The target is shikimate kinase from a Thermoleophilia bacterium, possibly just one domain of it.

Target sequence: MGWVVLTGYMGSGKSTLGPRLAERLGRPFLDSDAEIEAQAELDIPRIFATKGELWFRRTEERVIREIVGSEPAGVLSIGGGAMERDRTRDLLGRTAHVAWLKVDPQTLWGRVADSDRPLATSEGRFIRRYEERIPNYEAGSHVTIDADRPLDEVLTALVDWATAATAEA

Starting binder: MTKEEEFEEFMKVFNAFLEDAKNPKIMRKLKRMYKRNGKNLKEFPPEDQVRIEQVADFLDAVYG

In silico complex, binder last:
Amino acid sequence: MGWVVLTGYMGSGKSTLGPRLAERLGRPFLDSDAEIEAQAELDIPRIFATKGELWFRRTEERVIREIVGSEPAGVLSIGGGAMERDRTRDLLGRTAHVAWLKVDPQTLWGRVADSDRPLATSEGRFIRRYEERIPNYEAGSHVTIDADRPLDEVLTALVDWATAATAEA
Amino acid sequence: MTKEEEFEEFMKVFNAFLEDAKNPKIMRKLKRMYKRNGKNLKEFPPEDQVRIEQVADFLDAVYG
């Protein structure tokens, strides 16, 4: 039985669906961003500001590697940019079961536009960045889950897929 | 307020955000200033336009 990993852009539902999927599977839940912050003892914006994006991406890869190599296997939500690093995609493709929570760009923007996030004020930048990331989400994922649906339907699809994918233990 | 003063205030709020990234008052203020600066970007001196775009790229990297 291997780790189940959720990937996707801001607004895709990873932070809500991840813990619920873990609960339904009876397995632990981890968030790679939370683990990075705990290890660095800094919030992620401060990590970027003081150490830079390259350092963050290398650390992100290392943290993800540590988690997916550990027991017992659970559900891991990873940051929206984690798949931009080739090494992280290659690692996850070989060692985990990856689901991309796919949502249309305009729907994602609608979900985040009224949020407290600083980035919610620029639709053009948001959509362009998402479109640039799509190829890596596709390349890094074993399944694409339509997350433009009600939460319960998405969760059901995730549970069905994850149960089948991890049954080989 | 001059565009130079607006830029300086924006950078002060951005630095405050870096020191306390989970503070909702700071986040709301940064969001308003970021949105306004985006609409009025060409009104800033070119050097300040570059820095405003760098902050936007930073926030996209962190939260995207």

Every structure and outcome here comes from a computer prediction, with no laboratory measurement behind it.

In the binder's second helix, Lys31 hydrogen-bonds to the backbone of the target's Ala113 and Ser115. Is K31Q likely to harm binding? No, it is predicted to be neutral. Glutamine loses both bonds and only grazes the target's Leu119, while the binder's Leu30 leaves the target's Pro118. Those bonds seem dispensable here, but with nothing gained we keep the starting design.

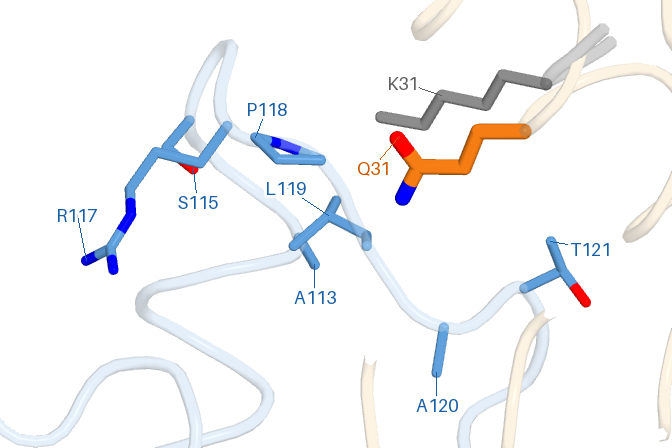
K31Q near the target's Ala113, Ser115 and Leu119, with the old side chain gray, the new one orange and target residues blue. The close-ups each come from a single predicted structure, whose polar contacts are dashed; some don't hold up in repeat predictions, and the text doesn't count them.

Tyr63, in the binder's third helix, rests against the target's Pro118 and Leu119. If we introduce Y63I, should we expect an improvement? No, expect a large decline. The mutant cannot be placed reliably on the target. A short, branched isoleucine probably cannot cover the surface that a flat ring does.

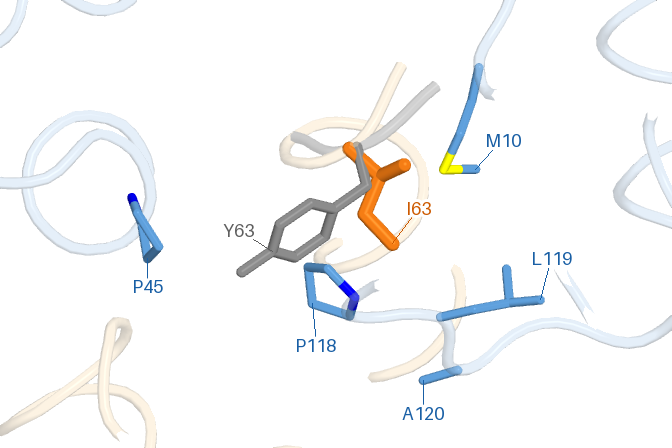
Y63I with the target's Met10, Pro118 and Leu119.

Y63W puts a larger ring in that same spot by the target's Pro118 and Leu119. Is this mutant a stronger binder than the best design so far? No, it is predicted to be weaker, and its placement is uncertain too. Tryptophan costs less than isoleucine, suggesting that a ring helps but that its size or hydroxyl also matters.

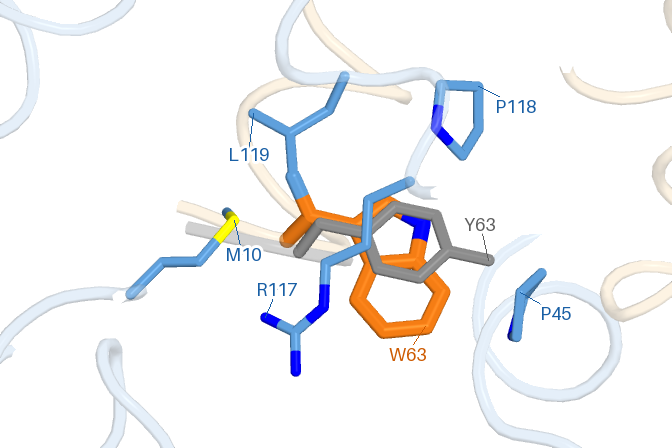
Y63W with the target's Met10, Arg117, Pro118 and Leu119.

The binder ends in Gly64, whose backbone hydrogen-bonds to the target's Arg133. Is G64L likely to be harmful? No, a large benefit is predicted. Leucine keeps that bond and nestles among the target's Met10, Leu119, Thr121, Phe126 and Arg129. The binder's Tyr34 also gains the target's Ala120, and its Tyr63 gains Arg117. Leucine apparently fills a largely hydrophobic hollow that glycine leaves empty. This becomes the best design so far.

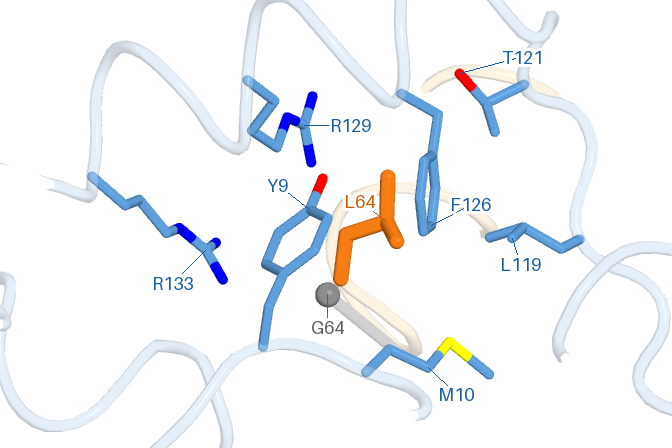
G64L among the target's Met10, Leu119, Thr121, Phe126, Arg129 and Arg133.

Glu19, in the binder's first helix, forms a salt bridge with the target's Arg46, and Leu64 now sits by the target's Met10 and Phe126. Should we expect E19Q with L64F to help? No, expect a steep decline, with no trustworthy arrangement of the complex. Losing the charge pair or crowding the hollow could each be responsible.

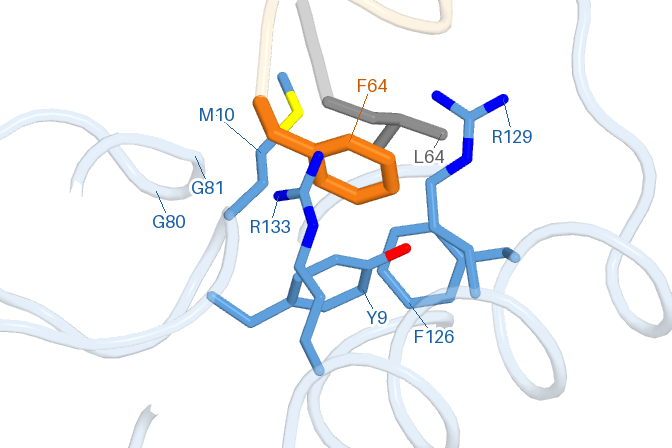
L64F laid onto the earlier design's pose, with the target's Met10, Phe126, Arg129 and Arg133.

The binder's Arg28, in the second helix, pairs with the target's Asp116, and its Leu59, in the third, touches the target's Pro118 and Ala120. Does R28N with L59V make a stronger binder? No, a weaker one is predicted. Asparagine makes no lasting contact and valine retains only Ala120. Both shorter side chains give something up, so we cannot blame just one.

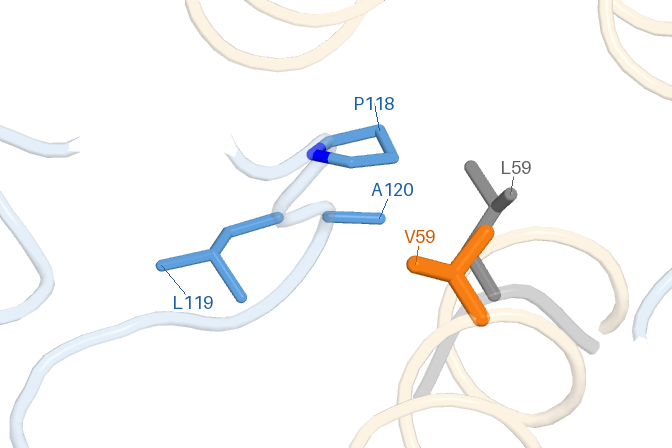
L59V with the target's Pro118, Leu119 and Ala120.

Is L59F, which enlarges that leucine beside the target's Pro118 and Ala120, likely to be harmful? Yes, binding is predicted to suffer. The ring meets the target's Leu119 instead. Despite some new contacts nearby, the binder's Phe17 loses the target's Pro118 and its Lys22 loses a salt bridge to Asp43. The extra bulk probably shifts how the binder sits.

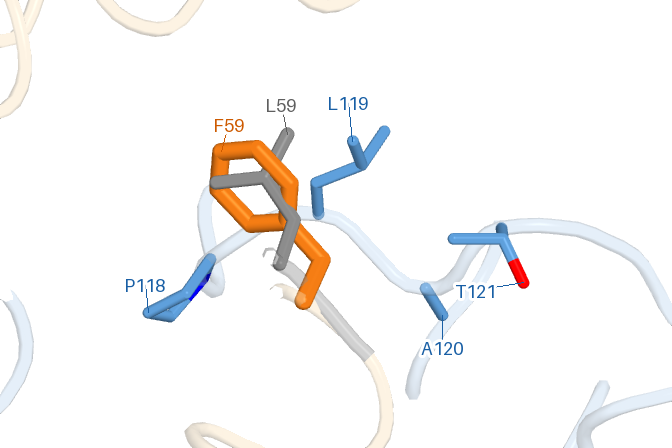
L59F with the target's Pro118, Leu119, Ala120 and Thr121.

The binder's Val62, also in the third helix, lies against the target's Pro45 and Phe48. If we combine V62I with L59F, should we expect an improvement? No, expect a large decline. Isoleucine keeps both partners, and Phe59 again meets the target's Leu119. Since L59F alone costs less, the added methyl group seems unwelcome in this combination, though its own contacts do not show why.

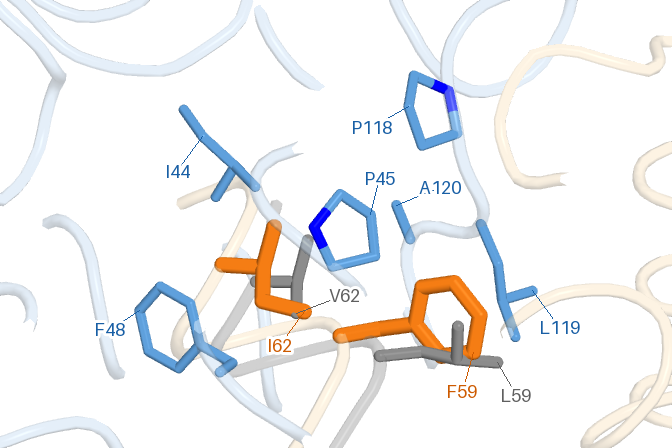
V62I and L59F with the target's Pro45, Phe48, Pro118 and Leu119.

Leu30, in the binder's second helix, touches the target's Pro118. Is the L30A mutant stronger than the best design so far? No, it is predicted to be much weaker and has no dependable placement. The K31Q mutant loses this contact at no cost, so the leucine may matter just as much for holding the binder's helices together.

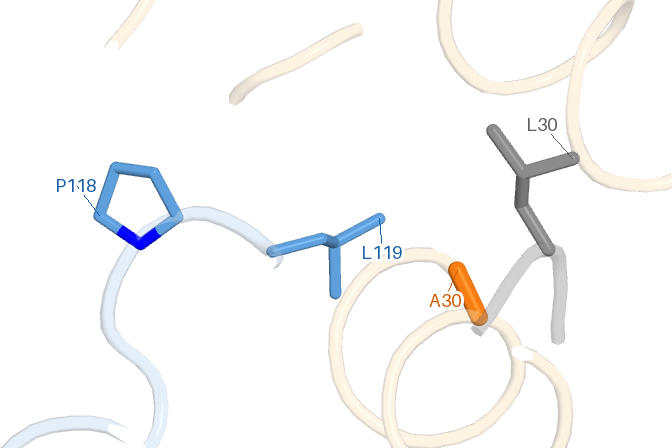
L30A with the target's Pro118 and Leu119.

Now pair L30A with L64I, altering both the leucine by the target's Pro118 and the one by its Met10 and Phe126. Is that likely to be harmful? Yes, a heavy loss is predicted, and the placement is again unreliable. L30A does that by itself, so we learn little about isoleucine at the binder's tip.

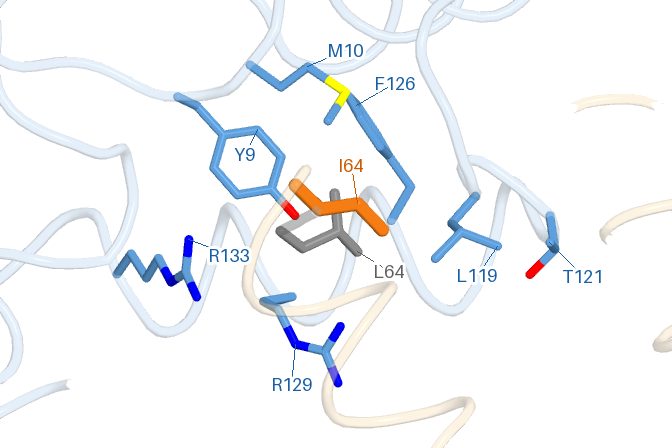
L64I among the target's Met10, Leu119, Phe126, Arg129 and Arg133.

Ala21, in a binder loop, sits against the target's Asp43 and Pro45, while the binder's Tyr63 now touches Met10, Arg117, Pro118 and Leu119. Should we expect A21Q with Y63N to improve things? No, expect a sharp decline, with no credible complex. Glutamine may crowd the loop and asparagine gives up the ring, but their effects cannot be separated.

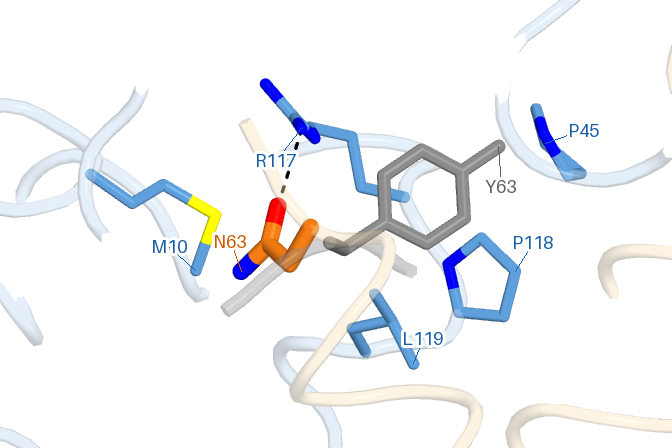
Y63N with the target's Met10, Arg117, Pro118 and Leu119.

Pro24, in the binder's second helix, has no stable target contact. Asp60, in the third, hydrogen-bonds to the backbone of the target's Thr121 and pairs with Arg125. Does P24R with D60E give a stronger binder? Yes, it is predicted to. Arg24 forms a salt bridge with the target's Asp116, and the longer Glu60 bridges both Arg125 and Arg129. Each adds a plausible charge pair, so neither gets sole credit. We carry both forward.

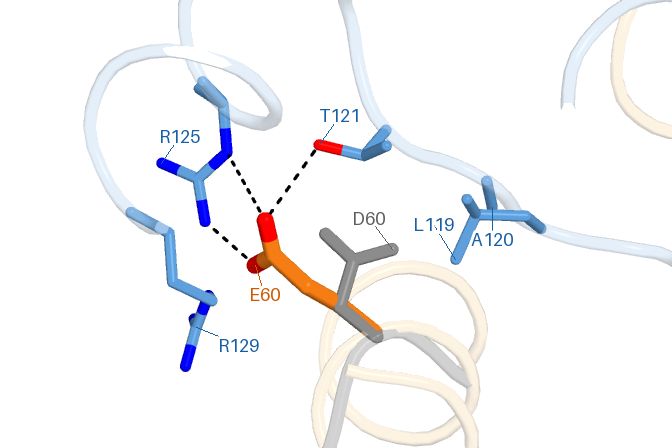
D60E with the target's Thr121, Arg125 and Arg129.

Phe58, in the binder's third helix, covers the target's Pro45, Phe48 and Ala49. Is F58L likely to be harmful? No, it is predicted to be neutral. Leucine loses Pro45 but keeps the other two, so a smaller hydrophobic side chain seems sufficient. The best design so far keeps its phenylalanine.

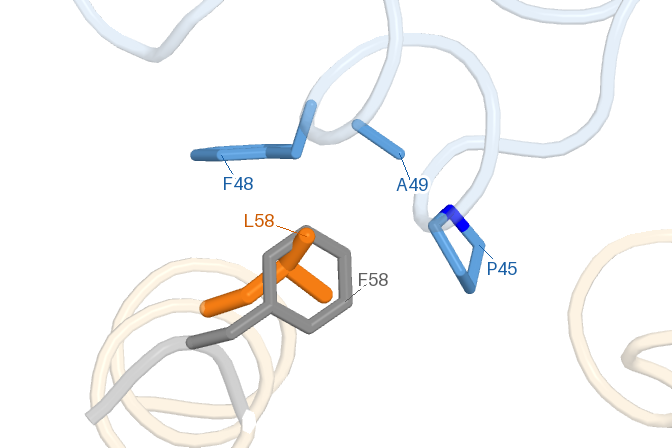
F58L with the target's Pro45, Phe48 and Ala49.

If Y63D replaces the binder's ring beside the target's Met10, Arg117 and Pro118, should we expect an improvement? No, expect a large decline. Aspartate finds a backbone hydrogen bond to the target's Gly80 and a salt bridge with Arg133, but abandons the ring's partners. The binder's Phe17 and Leu30 also lose Pro118. The new polar bonds apparently cannot make up for the lost packing.

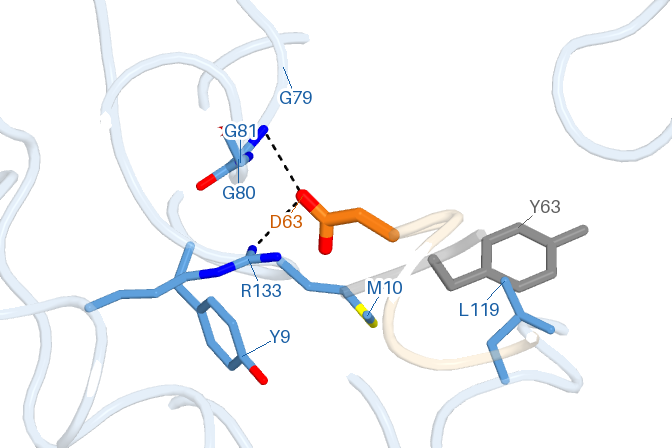
Y63D with the target's Met10, Gly80 and Arg133.

Tyr34, in the binder's second helix, touches the target's Ala120. Is the Y34L mutant stronger than the best design so far? Yes, it is predicted to be stronger. Leucine keeps Ala120 and adds Pro118, although the binder's Phe58 loses Pro45 and its Leu64 loses Tyr9. A compact hydrophobic side chain probably fits this target loop more closely. We keep Y34L.

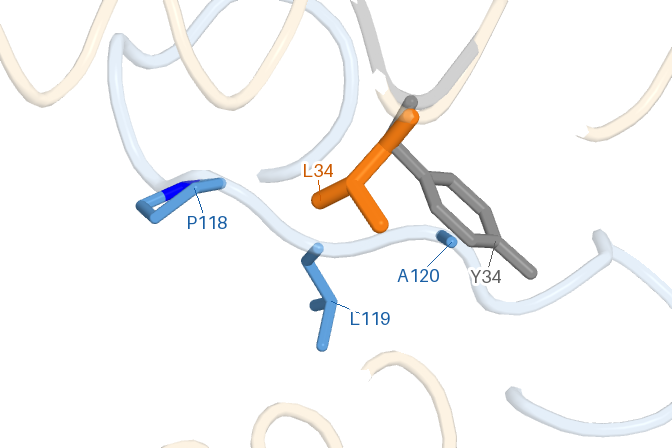
Y34L with the target's Pro118, Leu119 and Ala120.

The binder's Ala21 adjoins the target's Asp43 and Pro45, and its Asp57, in the third helix, pairs with the target's Arg125. Is A21D with D57A likely to be harmful? Yes, a large loss is predicted, and the mutant has no convincing placement. One change puts an acid beside an acid and the other removes a salt bridge, so either could be at fault.

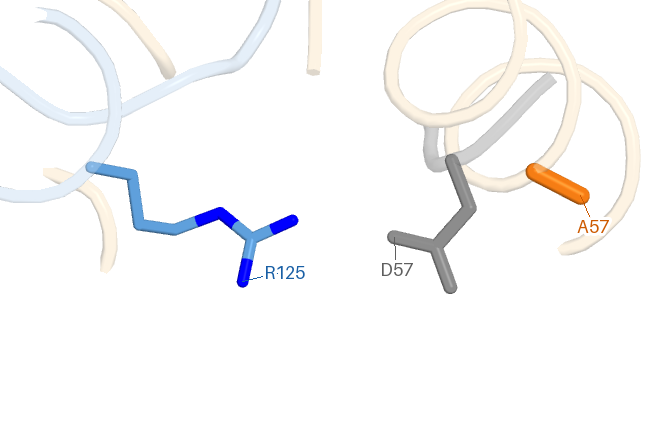
D57A laid onto the earlier design's pose, with the target's Arg125.

Should we expect V62E to improve on the binder's valine against the target's Pro45 and Phe48? No, expect a steep decline, with the binder's position left uncertain. Burying a charge against these nonpolar rings is probably costly. Together with the V62I result, this suggests a snug, hydrophobic site.

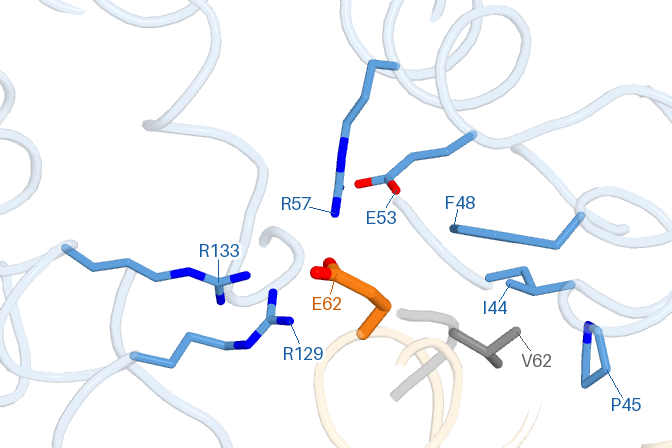
V62E laid onto the earlier design's pose, with the target's Ile44, Pro45 and Phe48.

A21P alters only the binder's loop alanine beside the target's Asp43 and Pro45. Is this mutant stronger? No, it is predicted to be far weaker, and no reliable complex emerges. Proline may distort the loop or simply be too large. Lack of room would also fit the two paired mutants at this position.

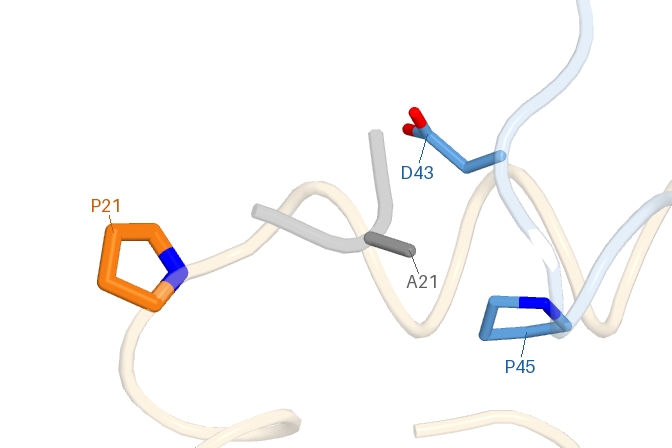
A21P laid onto the earlier design's pose, with the target's Asp43 and Pro45.

The binder's Lys31 bonds to the backbone of the target's Ala113 and Ser115 and touches Pro118, while its Leu34 meets Pro118 and Ala120. Is K31F with L34F likely to be harmful? Yes, severely so in the prediction, which offers no dependable placement. Two rings may overcrowd this target loop, though we cannot tell what each contributes.

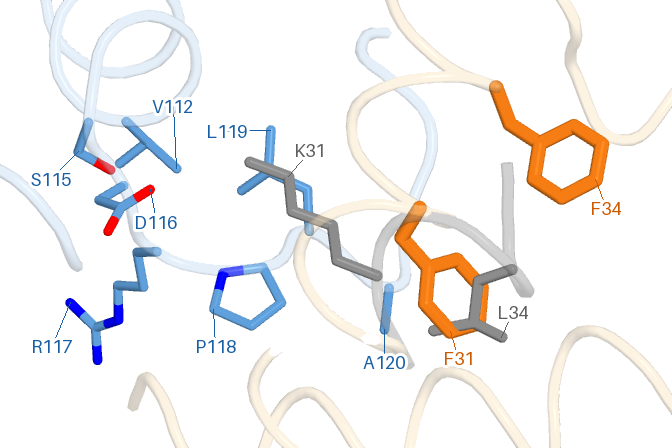
K31F and L34F with the target's Ser115, Pro118, Leu119 and Ala120.

The best design overall carries G64L, P24R, D60E and Y34L. It is predicted to bind far better than the starting design, and its interface is modelled with confidence.

Final binder: MTKEEEFEEFMKVFNAFLEDAKNRKIMRKLKRMLKRNGKNLKEFPPEDQVRIEQVADFLEAVYL

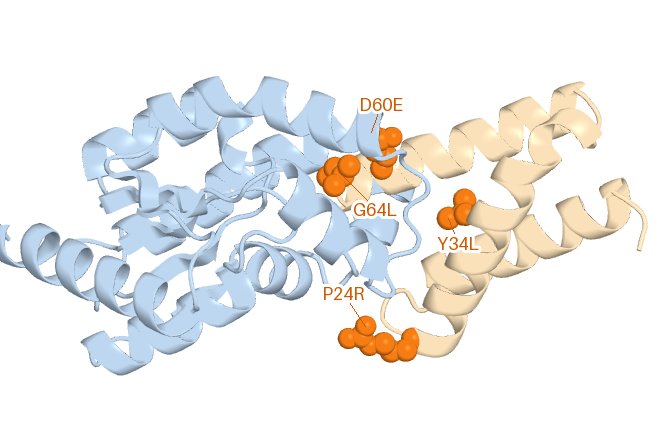
The final complex, with the target pale blue, the binder pale orange and the side chains that differ from the start as orange spheres.

So what does this target want? The predictions favor well-fitted hydrophobic side chains in three places. The hollow by the target's Met10, Phe126 and Arg129 takes the binder's Leu64, the largest gain from a single change. The target loop around Pro118 takes the binder's Leu30, Leu34 and Leu59, along with Tyr63, which outperforms every replacement tried. The target's patch of Pro45, Phe48 and Ala49 takes a small Ala21, a snug Val62 and either phenylalanine or leucine at binder position 58, with the binder's untested Phe17 and Leu18 alongside.

Around these, the favored design matches charges. The binder's Asp57 and Glu60 face the target's Arg125, with Glu60 also reaching Arg129. Its Arg24 and Arg28 face Asp116, its Glu19 faces Arg46, and its Lys22 faces Glu37 and Asp43, though none of these pairs is tested alone.

The predictions argue against acids at binder positions 62 and 63, proline at 21, a ring at 59 and trimming Leu30 to alanine. Less certainly, because the changes come in pairs, they also discourage larger polar side chains at 21 and phenylalanine at 31, 34 or 64.